The target is the copper chaperone PCu(A)C.

Target sequence: MYRHVISLIAAVAATTLPAYGKEPLSGIELHARCVDDTQCRFRGDTLVVELELRNAGSEPARLPLEYIRSRGPSVKVKDNRSGKVTALRSGMAPATLLDQMQELQAGRSLRIGFPIKPQELARSALRPMDVTLQFSVNLKPGATGAEAQVVQAELNVIDAEPAG

Starting nanobody, numbered sequentially along the chain: EVQLVESGGGLVQAGGSLRLSCVASGIFSGSSLMAWYRQPPGNERDWVATIGDEREFYADSVKGRFTVSRDNAKNTLYLQMNSLEPEDTATYYCWDGEKGIWGQGTLVTVSS

Predicted starting complex, target first:
């Protein structure tokens, strides 16, 4: 009586997902500001936030920049009066962009004009509006567990009161 | 299927002006939320300007020199670029913020 020996040599299929290193990317920062309004007032129309993903480190960072730009940030809205936190709808990007790794050189930035429609904020907070926007960008999309790395930024948004 | 087609790029001397156009092809108009991005050679594609229902928004680097506008009857988004500088050299892309689609780009070269 004999058995066929099945080779357990697992064929390592090269995945199409990006290969991230084990160490955290150094010096990558997320900054957020309201365009043309240092007080970041909600006026009942579209709010545009300029997001800057900055390499403030000394070395290039390999990132799927087109995926990051196309997907945009994850955004949570905290109503500062009630404490309620609501997530805005996440953007989408084709998974094929994850294969397009680019180097963000030291001192360079990716800038995104991120629009938030008034209806999204109205669903998340009571008027007069007083919210904190919490932006998160995953630097290693497709990575799981200990490989994940997220950068964050916050903005306070207040209502543009009609009575002066 | 809706496509965005940019035009109006070309070579211009520093201090000059160009107007870029972005036409939404197909039977539907472009969205109320549209933007321009640009990608300088060898660099990242960065935000330039956004037009919404009621306001326009500009990156600091172009504020006062560039104007975004639209003609809804022609399904066309415009970018008027004045006082051009060599650092404005880039491929300019139109973006539909509601549909999440990009145009193919138009090259602007600003010579000194």
């Amino acid at each position: 009586m004999y058995r066929h020996v099945i080779s357990l040599i697992a064929a390592v299929a090269a995945t199409t997902l990006p290969a991230y290193g084990k160490e955290p990317l150094s010096g990558i920062e997320l900054h957020a500001r309201c365009v043309d309004d240092t007080q970041c007032r909600f006026r009942g129309d579209t709010l545009v936030v300029e997001l800057e993903l900055r390499n403030a480190g000394s070395e290039p960072a390999r990132l799927p920049l087109e995926y990051i730009r196309s997907r945009g940030p994850s955004v949570k809205v905290k109503d500062n009066r009630s404490g309620k936190v609501t997530a805005l709808r996440s953007g989408m990007a084709p998974a094929t962009l994850l294969d397009q790794m680019q180097e963000l050189q030291a001192g360079r930035s990716l800038r995104i004009g991120f629009p938030i429609k008034p209806q999204e904020l109205a669903r998340s907070a009571l008027r007069p509006m007083d919210v904190t926007l919490q932006f998160s960008v995953n630097l290693k999309p497709g990575a799981t567990g200990a490989e994940a790395q997220v950068v964050q930024a916050e903005l306070n948004v207040i209502d543009a009161e009609p009575a002066g | 299927e809706v496509q965005l087609v940019e035009s109006g790029g070309g070579l211009v001397q520093a201090g000059g002006s160009l107007r870029l156009s972005c036409v939404a092809s197909g039977i539907f108009s472009g969205s109320s939320l549209m933007a321009w991005y640009r990608q300088p050679p060898g660099n990242e594609r960065d935000w330039v300007a956004t037009i919404g229902d009621e306001r326009e928004f500009y990156a600091d680097s172009v504020k006062g020199r560039f104007t975004v506008s639209r003609d809804n009857a022609k399904n066309t988004l415009y970018l008027q670029m004045n006082s051009l500088e060599p650092e404005d050299t880039a491929t300019y892309y139109c973006w539909d913020g509601e549909k999440g689609i990009w145009g193919q780009g138009t090259l602007v070269t600003v010579s000194s």

All structures and binding changes described here are computed predictions, not laboratory measurements.

## Variant 1: Arg55→Gly

Arg55, in the binder's CDR2, forms a salt bridge with target Asp45 while lying near the like-charged target Arg43. Swapping in Gly is predicted to leave a far weaker binder. The variant has no reliable pose, so its contacts are unknown. Losing the salt bridge probably costs more than relief from Arg43 repays.

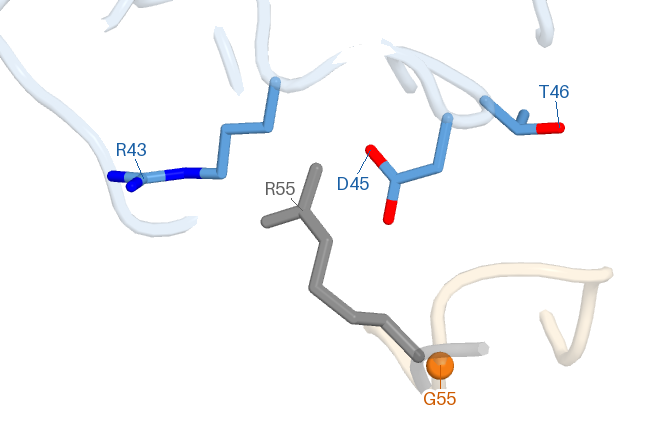
Arg55→Gly laid onto the earlier design's pose near target Arg43, Asp45 and Thr46, with the old side chain gray, the new residue orange and target residues blue. In every panel, a dashed line is a polar contact in that particular model; the description keeps to bonds found in a majority of the models.

## Variant 2: Phe57→His

Phe57, also in CDR2, rests against target Val35 and Val48. With His in its place, predicted binding falls sharply. His57 keeps Val48 but loses Val35, suggesting that a smaller, more polar ring covers this hydrophobic patch poorly.

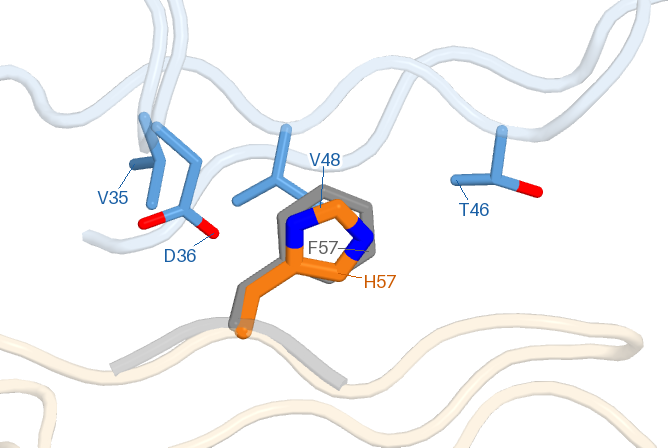
Phe57→His with target Val35, Asp36, Thr46 and Val48.

## Variant 3: Phe57→Tyr

This substitution adds a hydroxyl to the ring that lies on the target's valines. The computed result is weaker binding. Tyr57 retains Val35 and Val48 and hydrogen-bonds to the backbone of target Thr46, but binder Asp46 stops packing against target Arg111. Accommodating the hydroxyl may shift the binder at a cost the new bond does not cover.

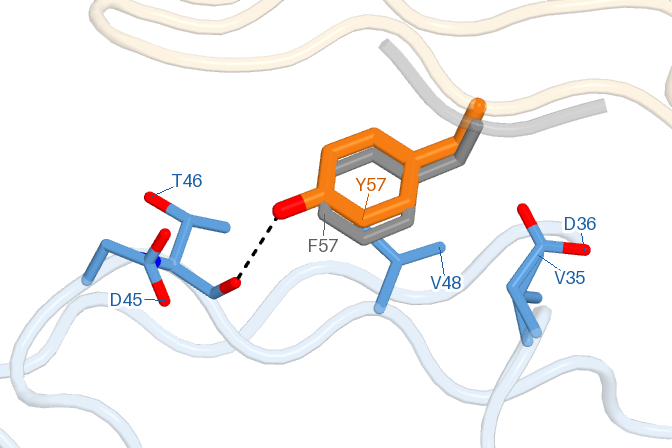
Phe57→Tyr with target Val35, Asp36, Asp45, Thr46 and Val48.

## Variant 4: Arg55→Glu

Here the charge of the binder residue paired with target Asp45 is reversed. Introducing Glu is expected to make the nanobody a much weaker binder, and no dependable pose emerges. An acid could in principle pair with target Arg43, but repulsion from Asp45 and loss of the original bridge seem to dominate.

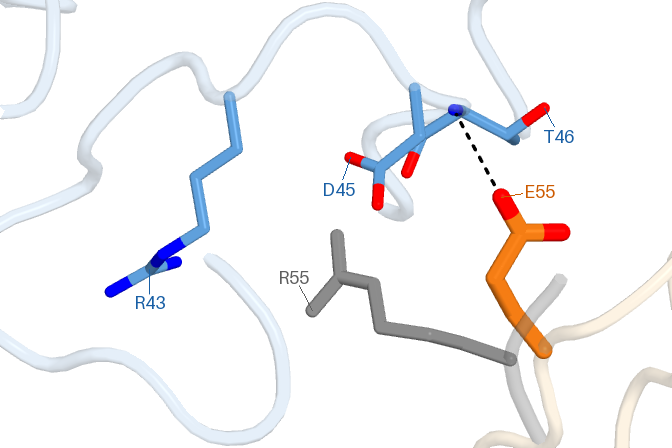
Arg55→Glu with target Arg43, Asp45 and Thr46.

## Variant 5: Phe57→Leu

An aliphatic side chain replaces the ring that contacts target Val35 and Val48. Modelled binding drops steeply, and the complex cannot be placed with confidence. Hydrophobicity alone appears insufficient, perhaps because leucine lacks the reach and flat face of phenylalanine.

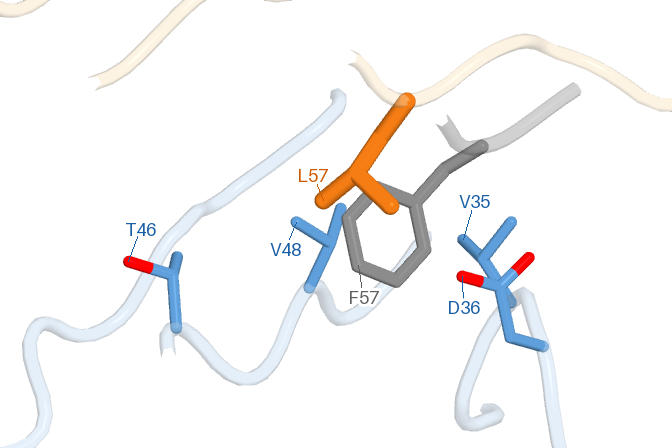
Phe57→Leu with target Val35, Asp36, Thr46 and Val48.

## Variant 6: Arg55→Ala

The side chain that bridges to target Asp45 is cut back to a methyl group. The calculation gives far weaker binding, with no trustworthy pose. Alanine restricts the backbone more than glycine does, so their shared outcome points to the missing arginine side chain rather than to added loop flexibility.

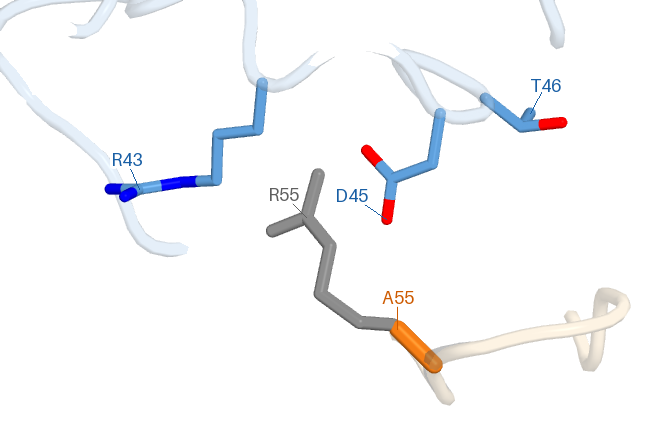
Arg55→Ala laid onto the earlier design's pose, with target Arg43, Asp45 and Thr46.

## Variant 7: Arg55→Asp

A short acid takes the place of the arginine near target Arg43 and Asp45. The exchange is predicted to yield a much poorer binder, whose position on the target is uncertain. As with glutamate, a negative charge probably sits badly beside Asp45.

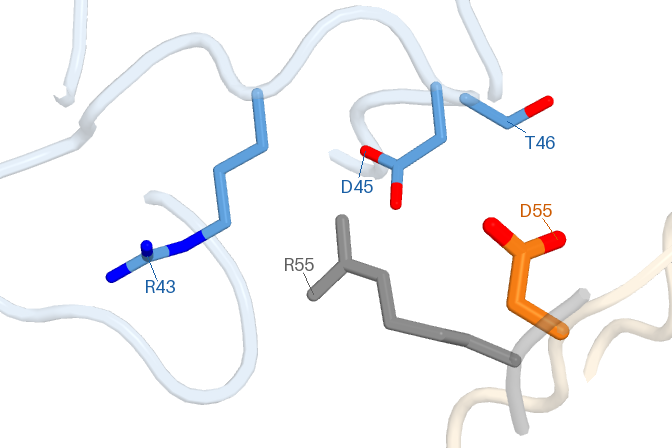
Arg55→Asp with target Arg43, Asp45 and Thr46.

## Variant 8: Arg55→Met

Methionine retains much of arginine's length but not the charge that pairs with target Asp45. Expected binding declines greatly, again without a settled pose. Length evidently cannot stand in for the guanidinium group, which supplies both positive charge and hydrogen-bond donors.

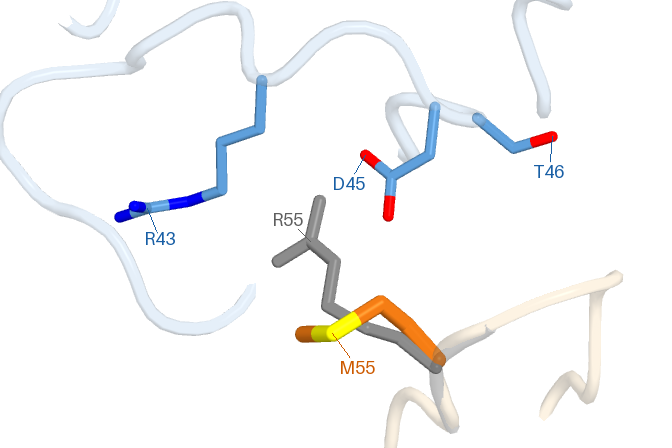
Arg55→Met laid onto the earlier design's pose, with target Arg43, Asp45 and Thr46.

## Variant 9: Tyr58→Met

Tyr58 of the binder's CDR2 only grazes target Val35. With Met, the computed binding is weaker. Met58 makes marginal contact with target Val35 and Asp36, which does not explain the decline. Tyrosine may instead help to hold the binder's own structure around Phe57.

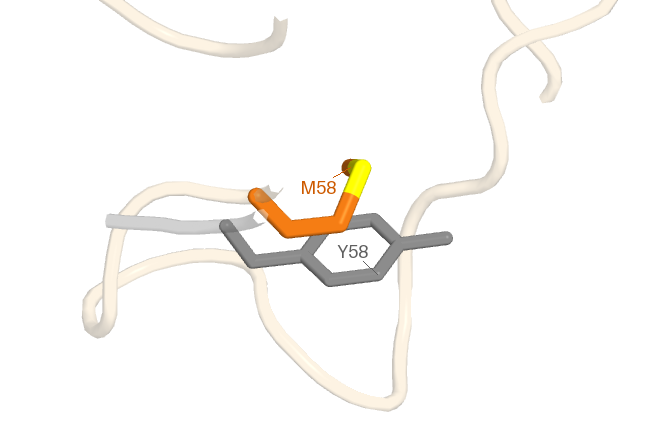
Tyr58→Met, with no target residue close enough to be drawn.

## Variant 10: Tyr58→Trp

A larger aromatic group replaces the tyrosine at the edge of target Val35. Swapping in Trp is predicted to give a weaker binder. Like methionine, it merely brushes Val35 and Asp36, so the contacts offer no explanation. Any structural role of Tyr58 seems to require more than an aromatic ring.

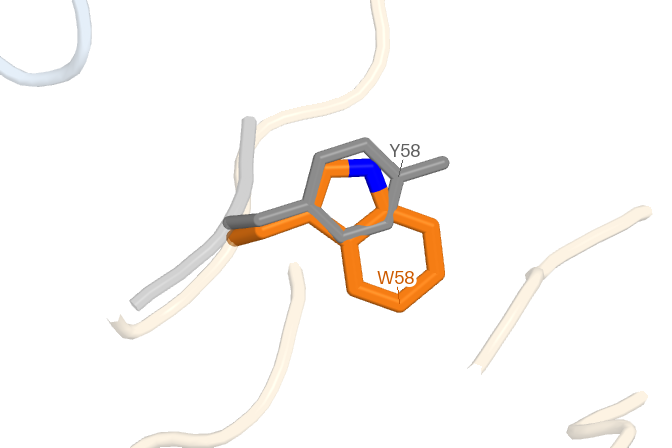
Tyr58→Trp, with no target residue near enough to appear.

## Variant 11: Phe57→Lys

A flexible, charged side chain replaces the ring on target Val35 and Val48. Predicted binding goes down markedly, and no credible pose is found. Lysine probably covers the valines poorly, and burying its charge against them would be costly.

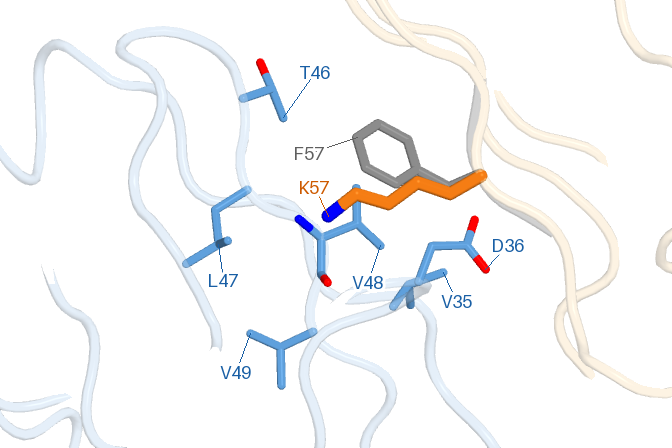
Phe57→Lys laid onto the earlier design's pose, with target Val35, Asp36, Thr46, Leu47, Val48 and Val49.

## Variant 12: Glu98→Asp

Glu98, in the binder's CDR3, forms a salt bridge with target Lys117. The computed outcome for Asp is tighter binding, and this variant becomes the working design. Asp98 preserves the bridge, while Leu33 in the binder's CDR1 gains packing against target Thr46. The shorter acid may draw the surfaces closer or lose less freedom on pairing.

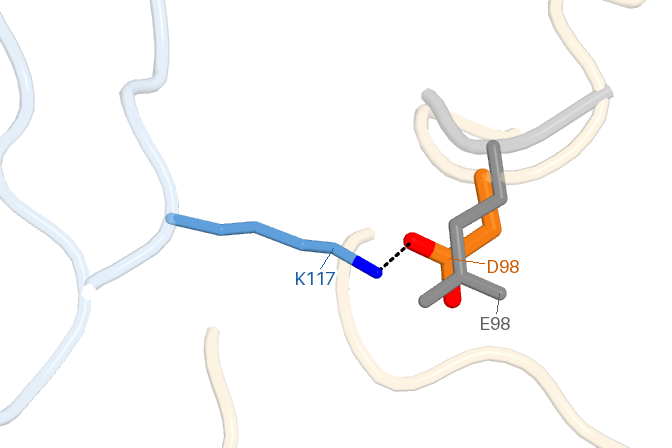
Glu98→Asp with target Lys117.

## Variant 13: Phe57→His

The ring on target Val35 and Val48 is again changed to histidine, now alongside Asp98. The substitution is expected to leave a far weaker binder. His57 once more packs only on Val48. Binder Glu54 gains contact with target Asp45, but binder Arg55 loses a hydrogen bond that it makes to the target Thr46 backbone in the working design. Incomplete cover of the valines may thus unsettle neighbouring CDR2 residues.

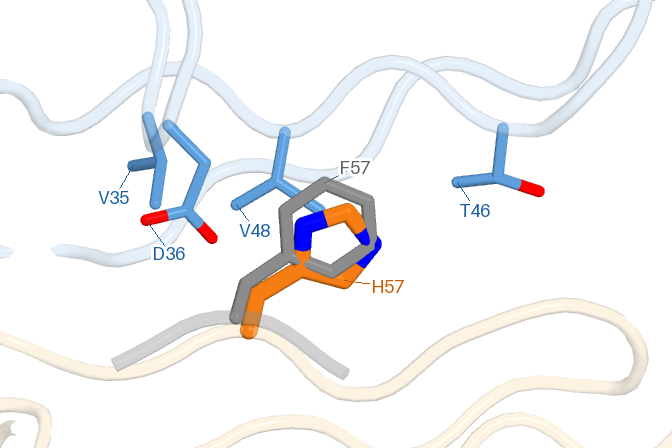
Phe57→His in the Asp98 design, with target Val35, Asp36, Thr46 and Val48.

## Variant 14: Gly97→His

Gly97, in CDR3, has no persistent contact with the target. With His, modelled binding rises, and the working design now carries both His97 and Asp98. His97 packs against target Phe114 and Pro115. Binder Trp95 gives up its contact with Pro115, while binder Trp102 gains a hydrogen bond to target Ser70. The new ring probably fills space that glycine left empty, against residues well suited to ring packing.

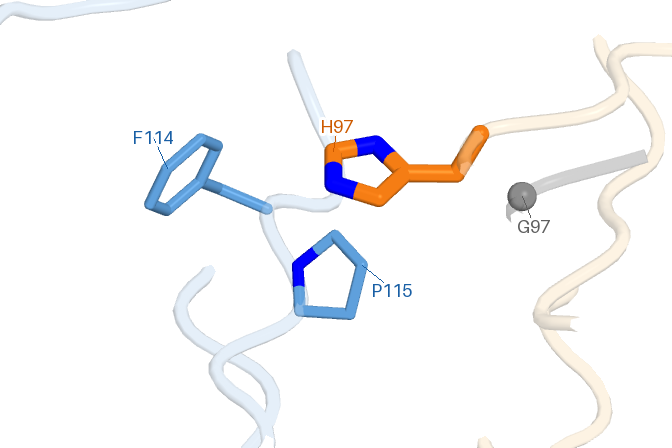
Gly97→His with target Phe114 and Pro115.

## Variant 15: Glu56→Gly

Glu56, in CDR2, makes only glancing contact with target Asp36. The calculation gives essentially unaltered binding, and the substitution is not retained. Gly56 has no lasting target contact. Although it lies between the sensitive Arg55 and Phe57, this side chain appears to contribute little.

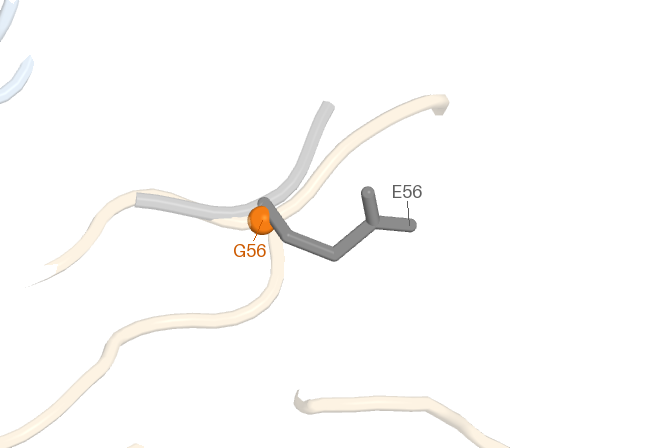
Glu56→Gly, with no target residue close enough to be drawn.

## Variant 16: Glu54→Thr

Glu54, in CDR2, sits near the like-charged target Asp45. Swapping in Thr is predicted to leave an about equally good binder, so Glu54 stays. Thr54 replaces the charge repulsion with a hydrogen bond to Asp45, and the contacts do not show why this brings no gain. Possibly Arg55 already screens the acid.

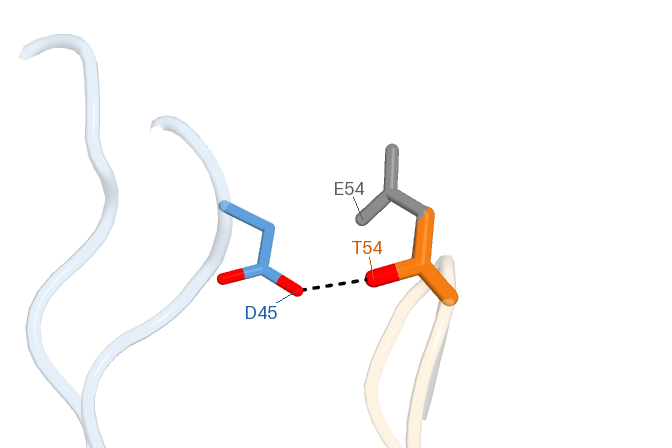
Glu54→Thr with target Asp45.

## Variant 17: Lys99→Arg

Lys99, in CDR3, does not consistently touch the target. With Arg, expected binding stays roughly where it was, and the working design is unchanged. Arg99 is likewise out of regular contact, so exchanging one base for another probably matters little here.

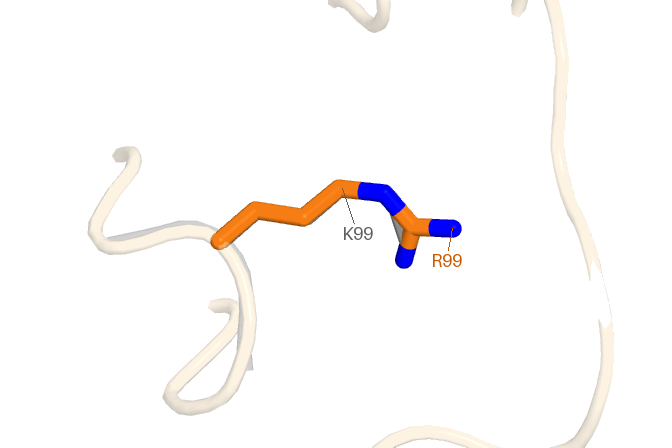
Lys99→Arg, with no target residue near enough to appear.

## The final design and the target's preferences

The best design is Gly97→His + Glu98→Asp. It is predicted to bind far better than the starting nanobody, with a confidently modelled interface.

Final sequence: EVQLVESGGGLVQAGGSLRLSCVASGIFSGSSLMAWYRQPPGNERDWVATIGDEREFYADSVKGRFTVSRDNAKNTLYLQMNSLEPEDTATYYCWDHDKGIWGQGTLVTVSS

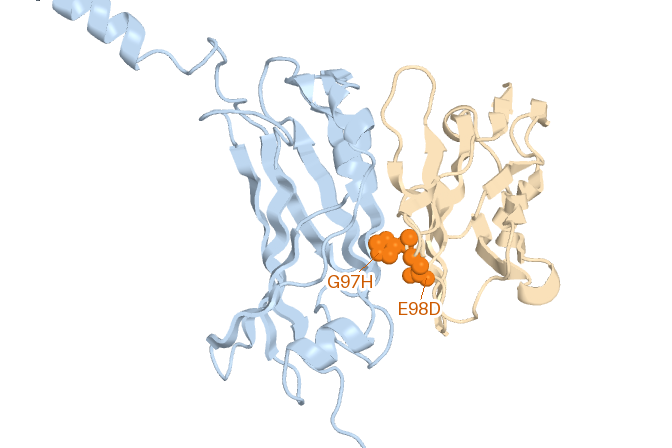
The whole final complex, with the target pale blue, the binder pale orange and the substituted His97 and Asp98 side chains as orange spheres.

In CDR2, the predictions favor Arg55 opposite target Asp45 and Thr46, and Phe57 over target Val35 and Val48. Small, neutral or acidic residues at 55 are to be avoided, as are smaller, aliphatic or charged residues at 57, where even tyrosine carries a penalty. Tyr58 is preferred to Met or Trp despite its scant contact. In CDR3, the predictions favor a ring, here His97, against target Phe114 and Pro115, and the shorter acid Asp98 opposite target Lys117. Binder positions 54, 56 and 99 tolerate the substitutions tried, without benefit.

Much of the remaining modelled interface comes from the framework, which no variant tests. Binder Trp47 packs on target Val35, Val48, Glu50, Ile112 and Gly113, and its backbone pairs with that of target Arg111. Binder Tyr37, Arg45 and Trp102 lie against target Arg69, while binder Glu44, Asp60 and Lys63 form salt bridges with target Arg108, Arg33 and Asp36, respectively. Overall, the predictions favor well-fitted rings on the target's nonpolar strand residues and complementary charges of suitable length around them.